# Reshaping a minibinder against a DUF4352 domain-containing protein

The target, a DUF4352 domain-containing protein from Eubacteriales: MERGERRRRLRALAALFFALLLAGCSRTKNVQAQAGEAVSTALFDFTVADPRTLDAYAGVEIPDGQKLVAMQLTVTNTSDQTYTMFSEDFQIQWGGGAEDFGPCLAAVDDTMLPYGYELAPGASRSGAMLALVPADCTALTVAYQEQNAAGRRVAAYFVEVPL

The starting design, an 82-residue minibinder: MKLLDIEESIEEFDEEDLSITGRTINFKFEGGVDVTIVIIKYKNSDGEDKYKVYLYYYGNNSPKYYFASEEEVLLVIEELLQ

The binder met the target mainly through its strands. Binder F13 and I20 lay against target Y115, while binder I40, Y42 and K52 gathered around target F86. Salt bridges joined binder E16 to target R125 and binder K52 to target D89, and the backbone of the binder's fifth strand hydrogen-bonded to target Q145 and Q147.

All structures and outcomes here were predicted by computer, and none was measured in an experiment. Each mutant carried one or more swaps in the binder and was compared with the working design, the best sequence up to that point.

## E16D

The E16D mutant was predicted to bind less tightly than the starting design. Binder E16, in a loop, had rested on target P114 while pairing with target R125. Aspartate kept the charge on a shorter side chain, which may have limited its reach, but the mutant could not be placed reliably on the target.

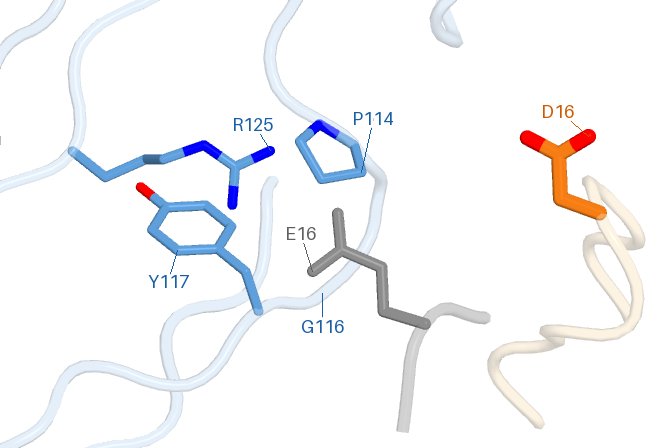
E16D overlaid on the earlier pose, with the old side chain gray, the new one orange, and target P114, G116, Y117 and R125 blue. In every panel, a dashed line is a polar contact in that particular model; the text goes by what most predictions agree on, which may be fewer bonds.

## I6F+L55K+F67M

Incorporating I6F+L55K+F67M reduced predicted affinity. Of these binder strand residues, only F67 had made steady contact, packing against target Q147 and bonding to it through the backbone. No dependable pose emerged, so losing the ring could not be distinguished from disturbing the binder's fold.

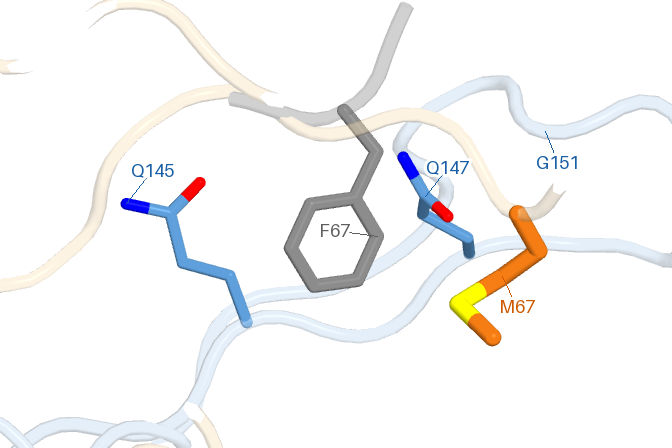
F67M overlaid on the earlier pose, near target Q145, Q147 and G151.

## M1P+F29D+Y42R

Modelled binding after M1P+F29D+Y42R was worse than that of the working design. Binder Y42, on the third strand, had covered target T84 and F86, whereas binder M1 and F29 had no regular partners. Either new charge might have been a poor substitute for an aromatic ring, though the pose was too uncertain to tell.

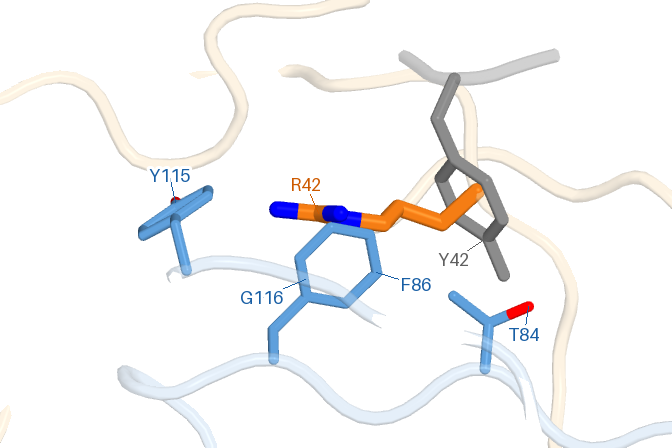
Y42R overlaid on the earlier pose, near target T84, F86 and Y115.

## N44M+A68P

The N44M+A68P mutant was expected to bind less tightly than the working design. Both sites lay in binder loops, N44 grazing target E118 and A68 grazing target Q147 and G151. These faint contacts did not explain the loss, and the mutant's placement was unresolved.

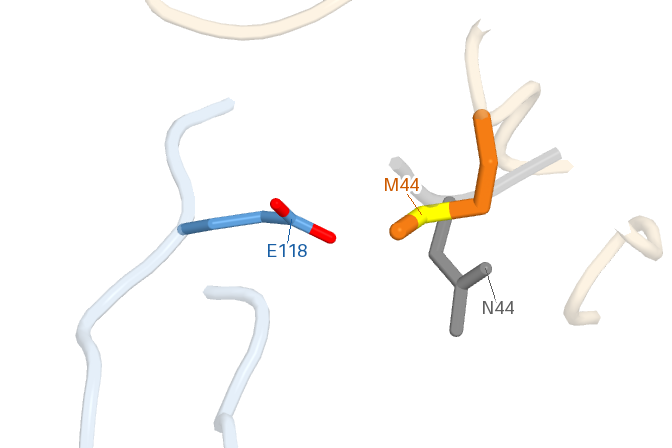
N44M overlaid on the earlier pose, beside target E118.

## F13L+Y42M+F67H

Introducing F13L+Y42M+F67H lowered computed affinity. The original binder rings had lain against target Y115, the T84 and F86 patch, and Q147, respectively. Giving up broad hydrophobic faces plausibly weakened the packing, but there was no trustworthy pose to check.

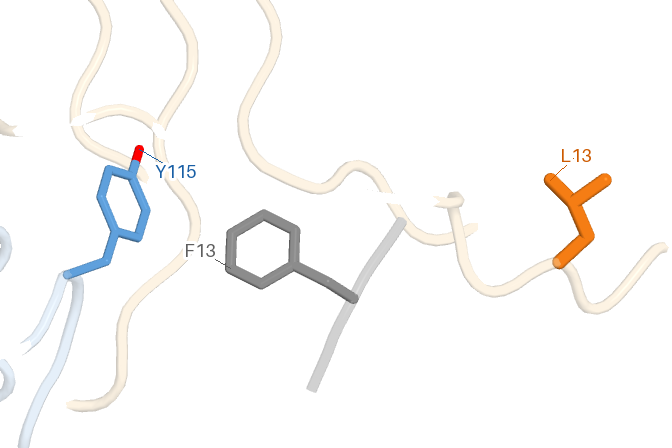
F13L overlaid on the earlier pose, beside target Y115.

## I6L+E16R+I40S

Predicted binding after I6L+E16R+I40S fell below that of the working design. Binder I6 had no lasting contact, but E16R put a positive charge where target R125 had found a partner, and I40S removed hydrophobic bulk beside target F86. Either could have hurt, although the new arrangement remained uncertain.

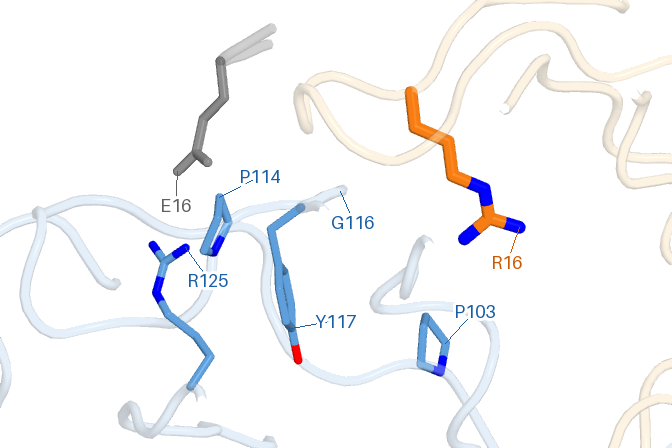
E16R overlaid on the earlier pose, near target P114, Y117 and R125.

## Y42F

The Y42F mutant was predicted to hold the target less tightly, so the starting sequence remained the working design. Binder Y42 had leaned on target T84 and F86, and removing just its hydroxyl left no reliable pose. That hydroxyl had shown no hydrogen bond to the target, so the contacts offered no explanation.

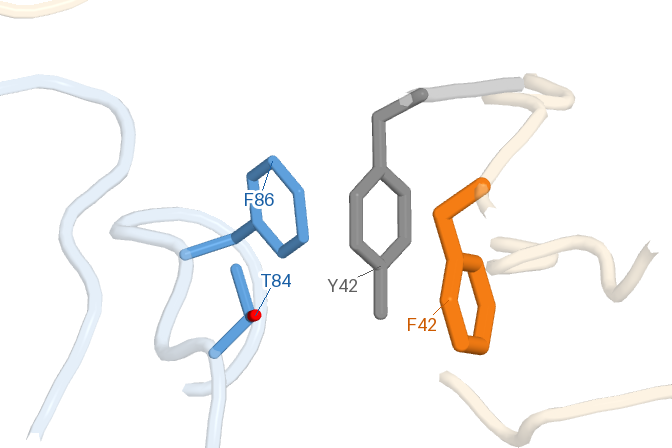
Y42F overlaid on the earlier pose, near target T84 and F86.

## E15S

Incorporating E15S boosted predicted affinity, and the mutant became the working design. On the binder's first strand, E15 had touched target P114 and Y115 and hydrogen-bonded to the Y115 backbone. Serine bonded to the backbone of target G116 instead. The pose shifted, and binder L75 left target L13. A short, neutral side chain may have fitted this stretch of backbone better than a long, charged one.

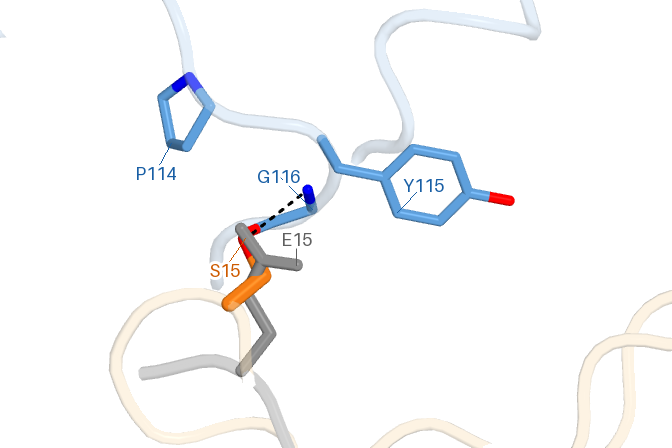
E15S with target P114, Y115 and G116.

## S15N+Y65F

Computed binding after S15N+Y65F was worse than that of the new working design. Binder N15 only brushed the target, losing serine's hydrogen bond to target G116. On the binder's fifth strand, F65 met target A143 and Q145 where tyrosine had lacked steady contact, but binder E16 and L18 slipped off target P114 and T84. The losses apparently outweighed the gain.

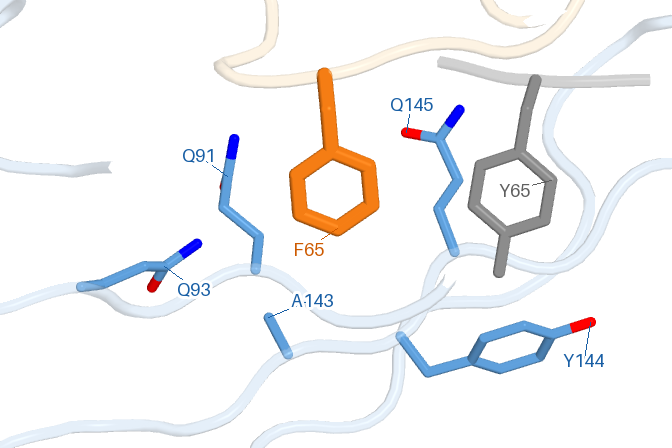
Y65F near target Q91, A143 and Q145, with the old binder overlaid on the new pose.

## N61G+P63S

The N61G+P63S mutant was predicted to bind more tightly, and both swaps were carried forward. Neither fifth-strand residue had been in steady contact with the target. In the shifted pose, binder S63 hydrogen-bonded to target Q145, binder G61 remained free, and binder L18 left target T84. The new bond or a freer backbone may have helped, but neither swap was tested alone.

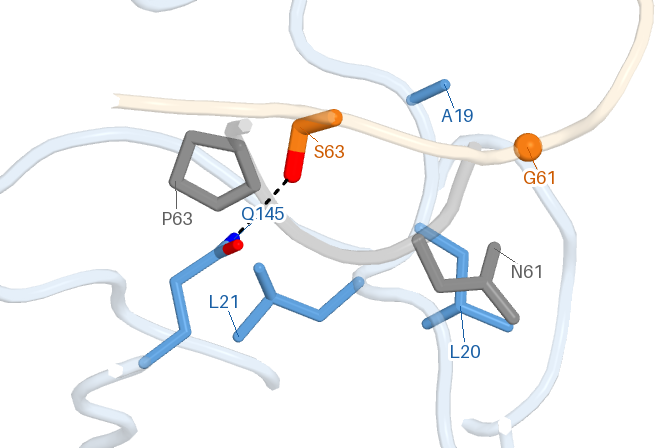
N61G+P63S near target A19, L20, L21 and Q145, with the old binder overlaid on the new pose.

## G22K+I40V+Y42F

Adding G22K+I40V+Y42F raised modelled affinity, and all three entered the working design. Where glycine had offered no contact on the binder's second strand, K22 formed a salt bridge with target E88 and lay against target Y115. Binder V40 and F42 kept their predecessors' contacts around target F86.

As the pose moved, binder L18, I20 and V38 gained packing on target T84, G116 and E88, respectively, while binder S15, D-free loop neighbour E16 and L18 lost it on target G116, P114 and E118. Since Y42F alone had fared worse earlier, the lysine was a plausible contributor, though it was never isolated.

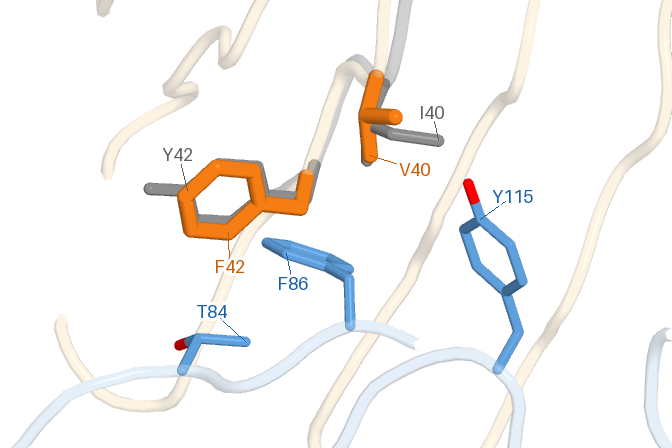
I40V+Y42F near target T84, F86 and Y115, with the old binder overlaid on the new pose.

## L18M+Y58R+E79P

Predicted binding after L18M+Y58R+E79P was weaker than that of the working design. Binder M18 kept leucine's partners, and binder R58 traded tyrosine's contact with target E99 for a hydrogen bond to the target F101 backbone. E79P removed a salt bridge to target R7 and packing on target R11, and proline may have disrupted the binder's helix. Binder S63 also lost a hydrogen bond to target Q145.

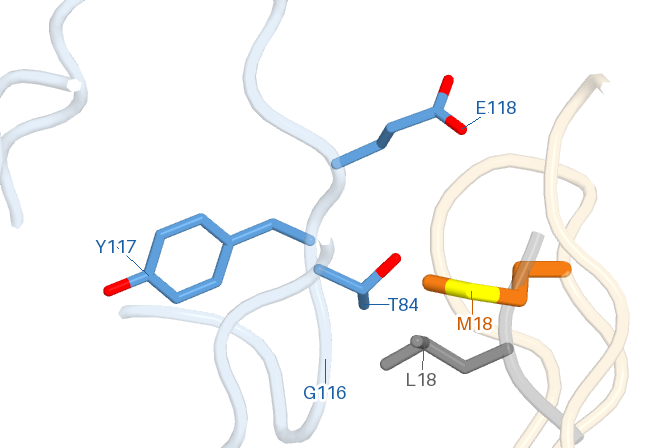
L18M near target T84, G116, Y117 and E118, with the old binder overlaid on the new pose.

## E16D on the updated design

The E16D mutant was again predicted to bind less tightly than the working design. This time the salt bridge to target R125 survived, and binder L18 gained contact with target E118. The contacts did not account for the decline.

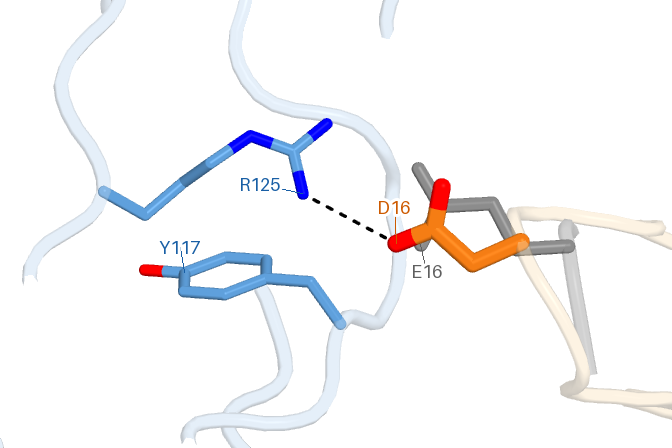
E16D with target Y117 and R125.

## E16D+K64E+Y65S

Incorporating E16D+K64E+Y65S improved computed affinity, and the mutant became the working design. Binder D16 still paired with target R125. On the fifth strand, K64E gave up a hydrogen bond to the target G151 backbone, and Y65S shed packing on target Q145 and Q147 while keeping its backbone bond to Q147.

Among other shifts, binder Y56 gained target P103, and binder L18 exchanged target T84 for E118. Because E16D alone had hurt this same design, the benefit probably required one or both fifth-strand swaps, perhaps by letting the sheet settle differently.

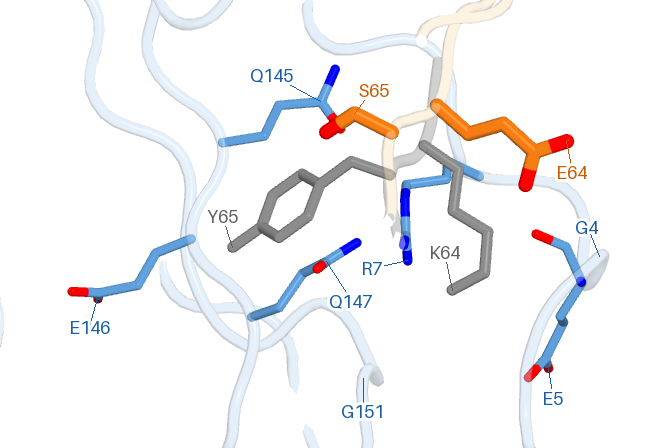
K64E+Y65S with target R7, Q145, Q147 and G151.

## E64S

Modelled binding after E64S was poorer than that of the working design. Binder E64 had no stable partner, and serine merely skimmed target A19, Q145 and Q147. The pose changed and binder Y56 lost target P103, suggesting an indirect cost.

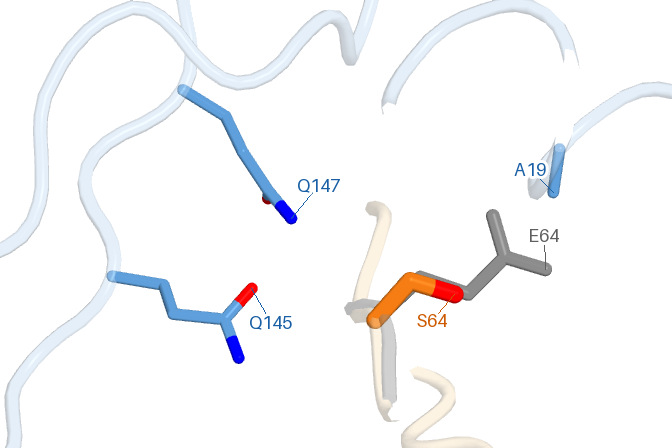
E64S near target A19, Q145 and Q147, with the old binder overlaid on the new pose.

## Y56W

The Y56W mutant was expected to bind less tightly than the working design. On the binder's fourth strand, Y56 had lain across target F101, G102 and P103 and hydrogen-bonded to target E88. Tryptophan kept that packing and extended it to target E88 and Q91, but lost the bond. A well-placed hydroxyl seemed to matter more than extra surface.

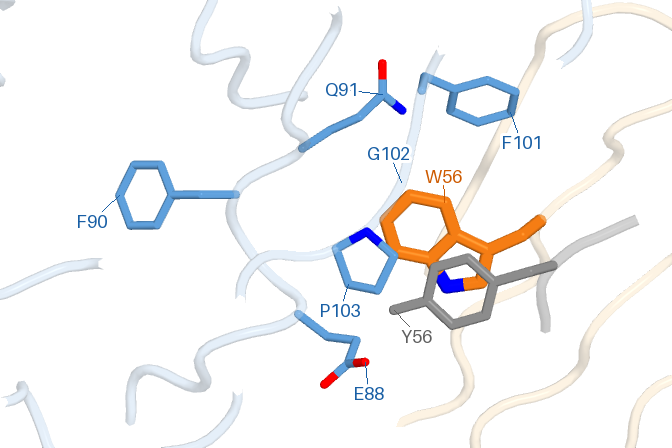
Y56W with target E88, Q91, F101, G102 and P103.

## D16E+S62Y+E64Y

Introducing D16E+S62Y+E64Y sharply reduced predicted affinity. Binder E16 kept the salt bridge to target R125, and the new fifth-strand tyrosines made only glancing contacts. Binder I20 gained target F86, but binder K52 and Y56 came away from target F86 and P103. The added bulk may have displaced the sheet.

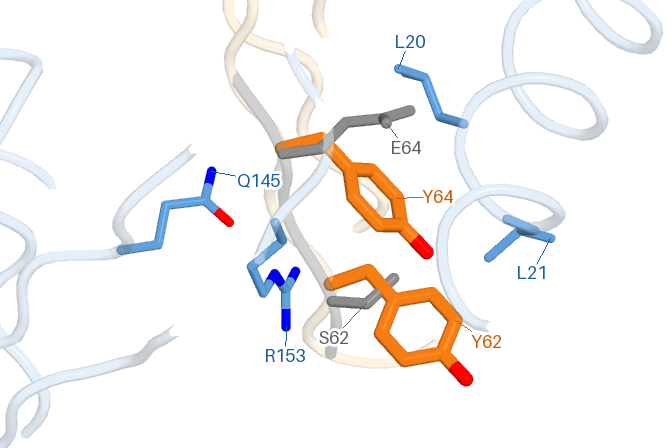
S62Y+E64Y near target L20, L21, Q145 and R153, with the old binder overlaid on the new pose.

## Y56I+N60S+G61R

Computed binding after Y56I+N60S+G61R was far worse than that of the working design. Binder I56 lost all of tyrosine's contacts, and loop position 60 stayed marginal. Binder R61 formed a salt bridge with target D89 in place of the backbone bond that glycine had by then made with target A98. Binder K52 and Y54 gained polar contacts with target E88, but these apparently could not offset the losses, which included packing by binder F13, V38 and V40.

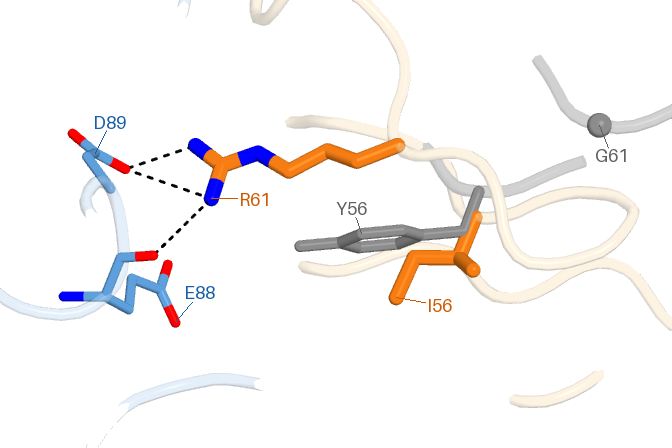
Y56I+G61R near target E88 and D89, with the old binder overlaid on the new pose.

## The final design

The best design came from the E16D+K64E+Y65S step and carried E15S+E16D+G22K+I40V+Y42F+N61G+P63S+K64E+Y65S in all. It was predicted to bind far better than the start, with a confidently modelled interface.

Its sequence: MKLLDIEESIEEFDSDDLSITKRTINFKFEGGVDVTIVIVKFKNSDGEDKYKVYLYYYGNGSSESYFASEEEVLLVIEELLQ

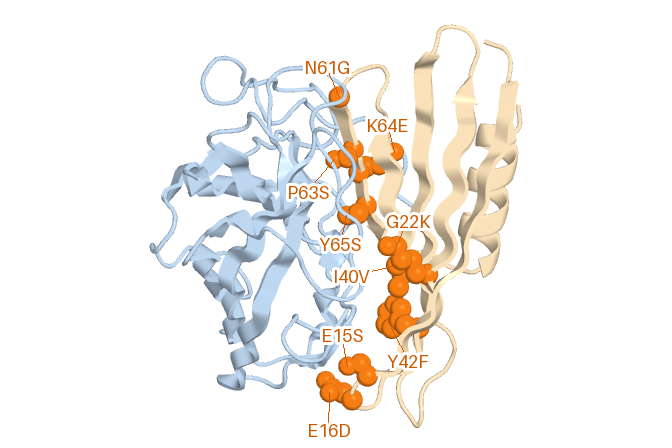
The final complex, with the target pale blue, the binder pale orange and side chains that differ from the start as orange spheres.

## What this target wanted from a binder

The predictions favored a hydrophobic sheet face, with binder F13, L18, I20, V40 and F42 covering target F86 and the stretch from Y115 to E118. At binder position 56 they preferred tyrosine, which both lay on the target's F101 to P103 loop and bonded to target E88. Binder Y58 added a ring against target F101.

Around this core, the favored design paired binder K22 with target E88, binder K52 and Y54 with target D89, and an acid at binder position 16 with target R125. Glutamate beat aspartate there whenever the swap was isolated. Small residues completed the interface: serine at binder position 15 beside target P114, glycine at 61 against the target A98 backbone, and serines at 63 and 65 facing target Q91, Q145 and Q147.

The predictions argued against replacing binder Y56, and against assuming that a residue without contacts, such as binder E64, was free to change. They also disfavored mutants that reversed the charge at binder position 16, removed the ring at 42, put bulky rings at 62 and 64, or placed proline in the helix, although those swaps came in groups and their separate costs remained unknown.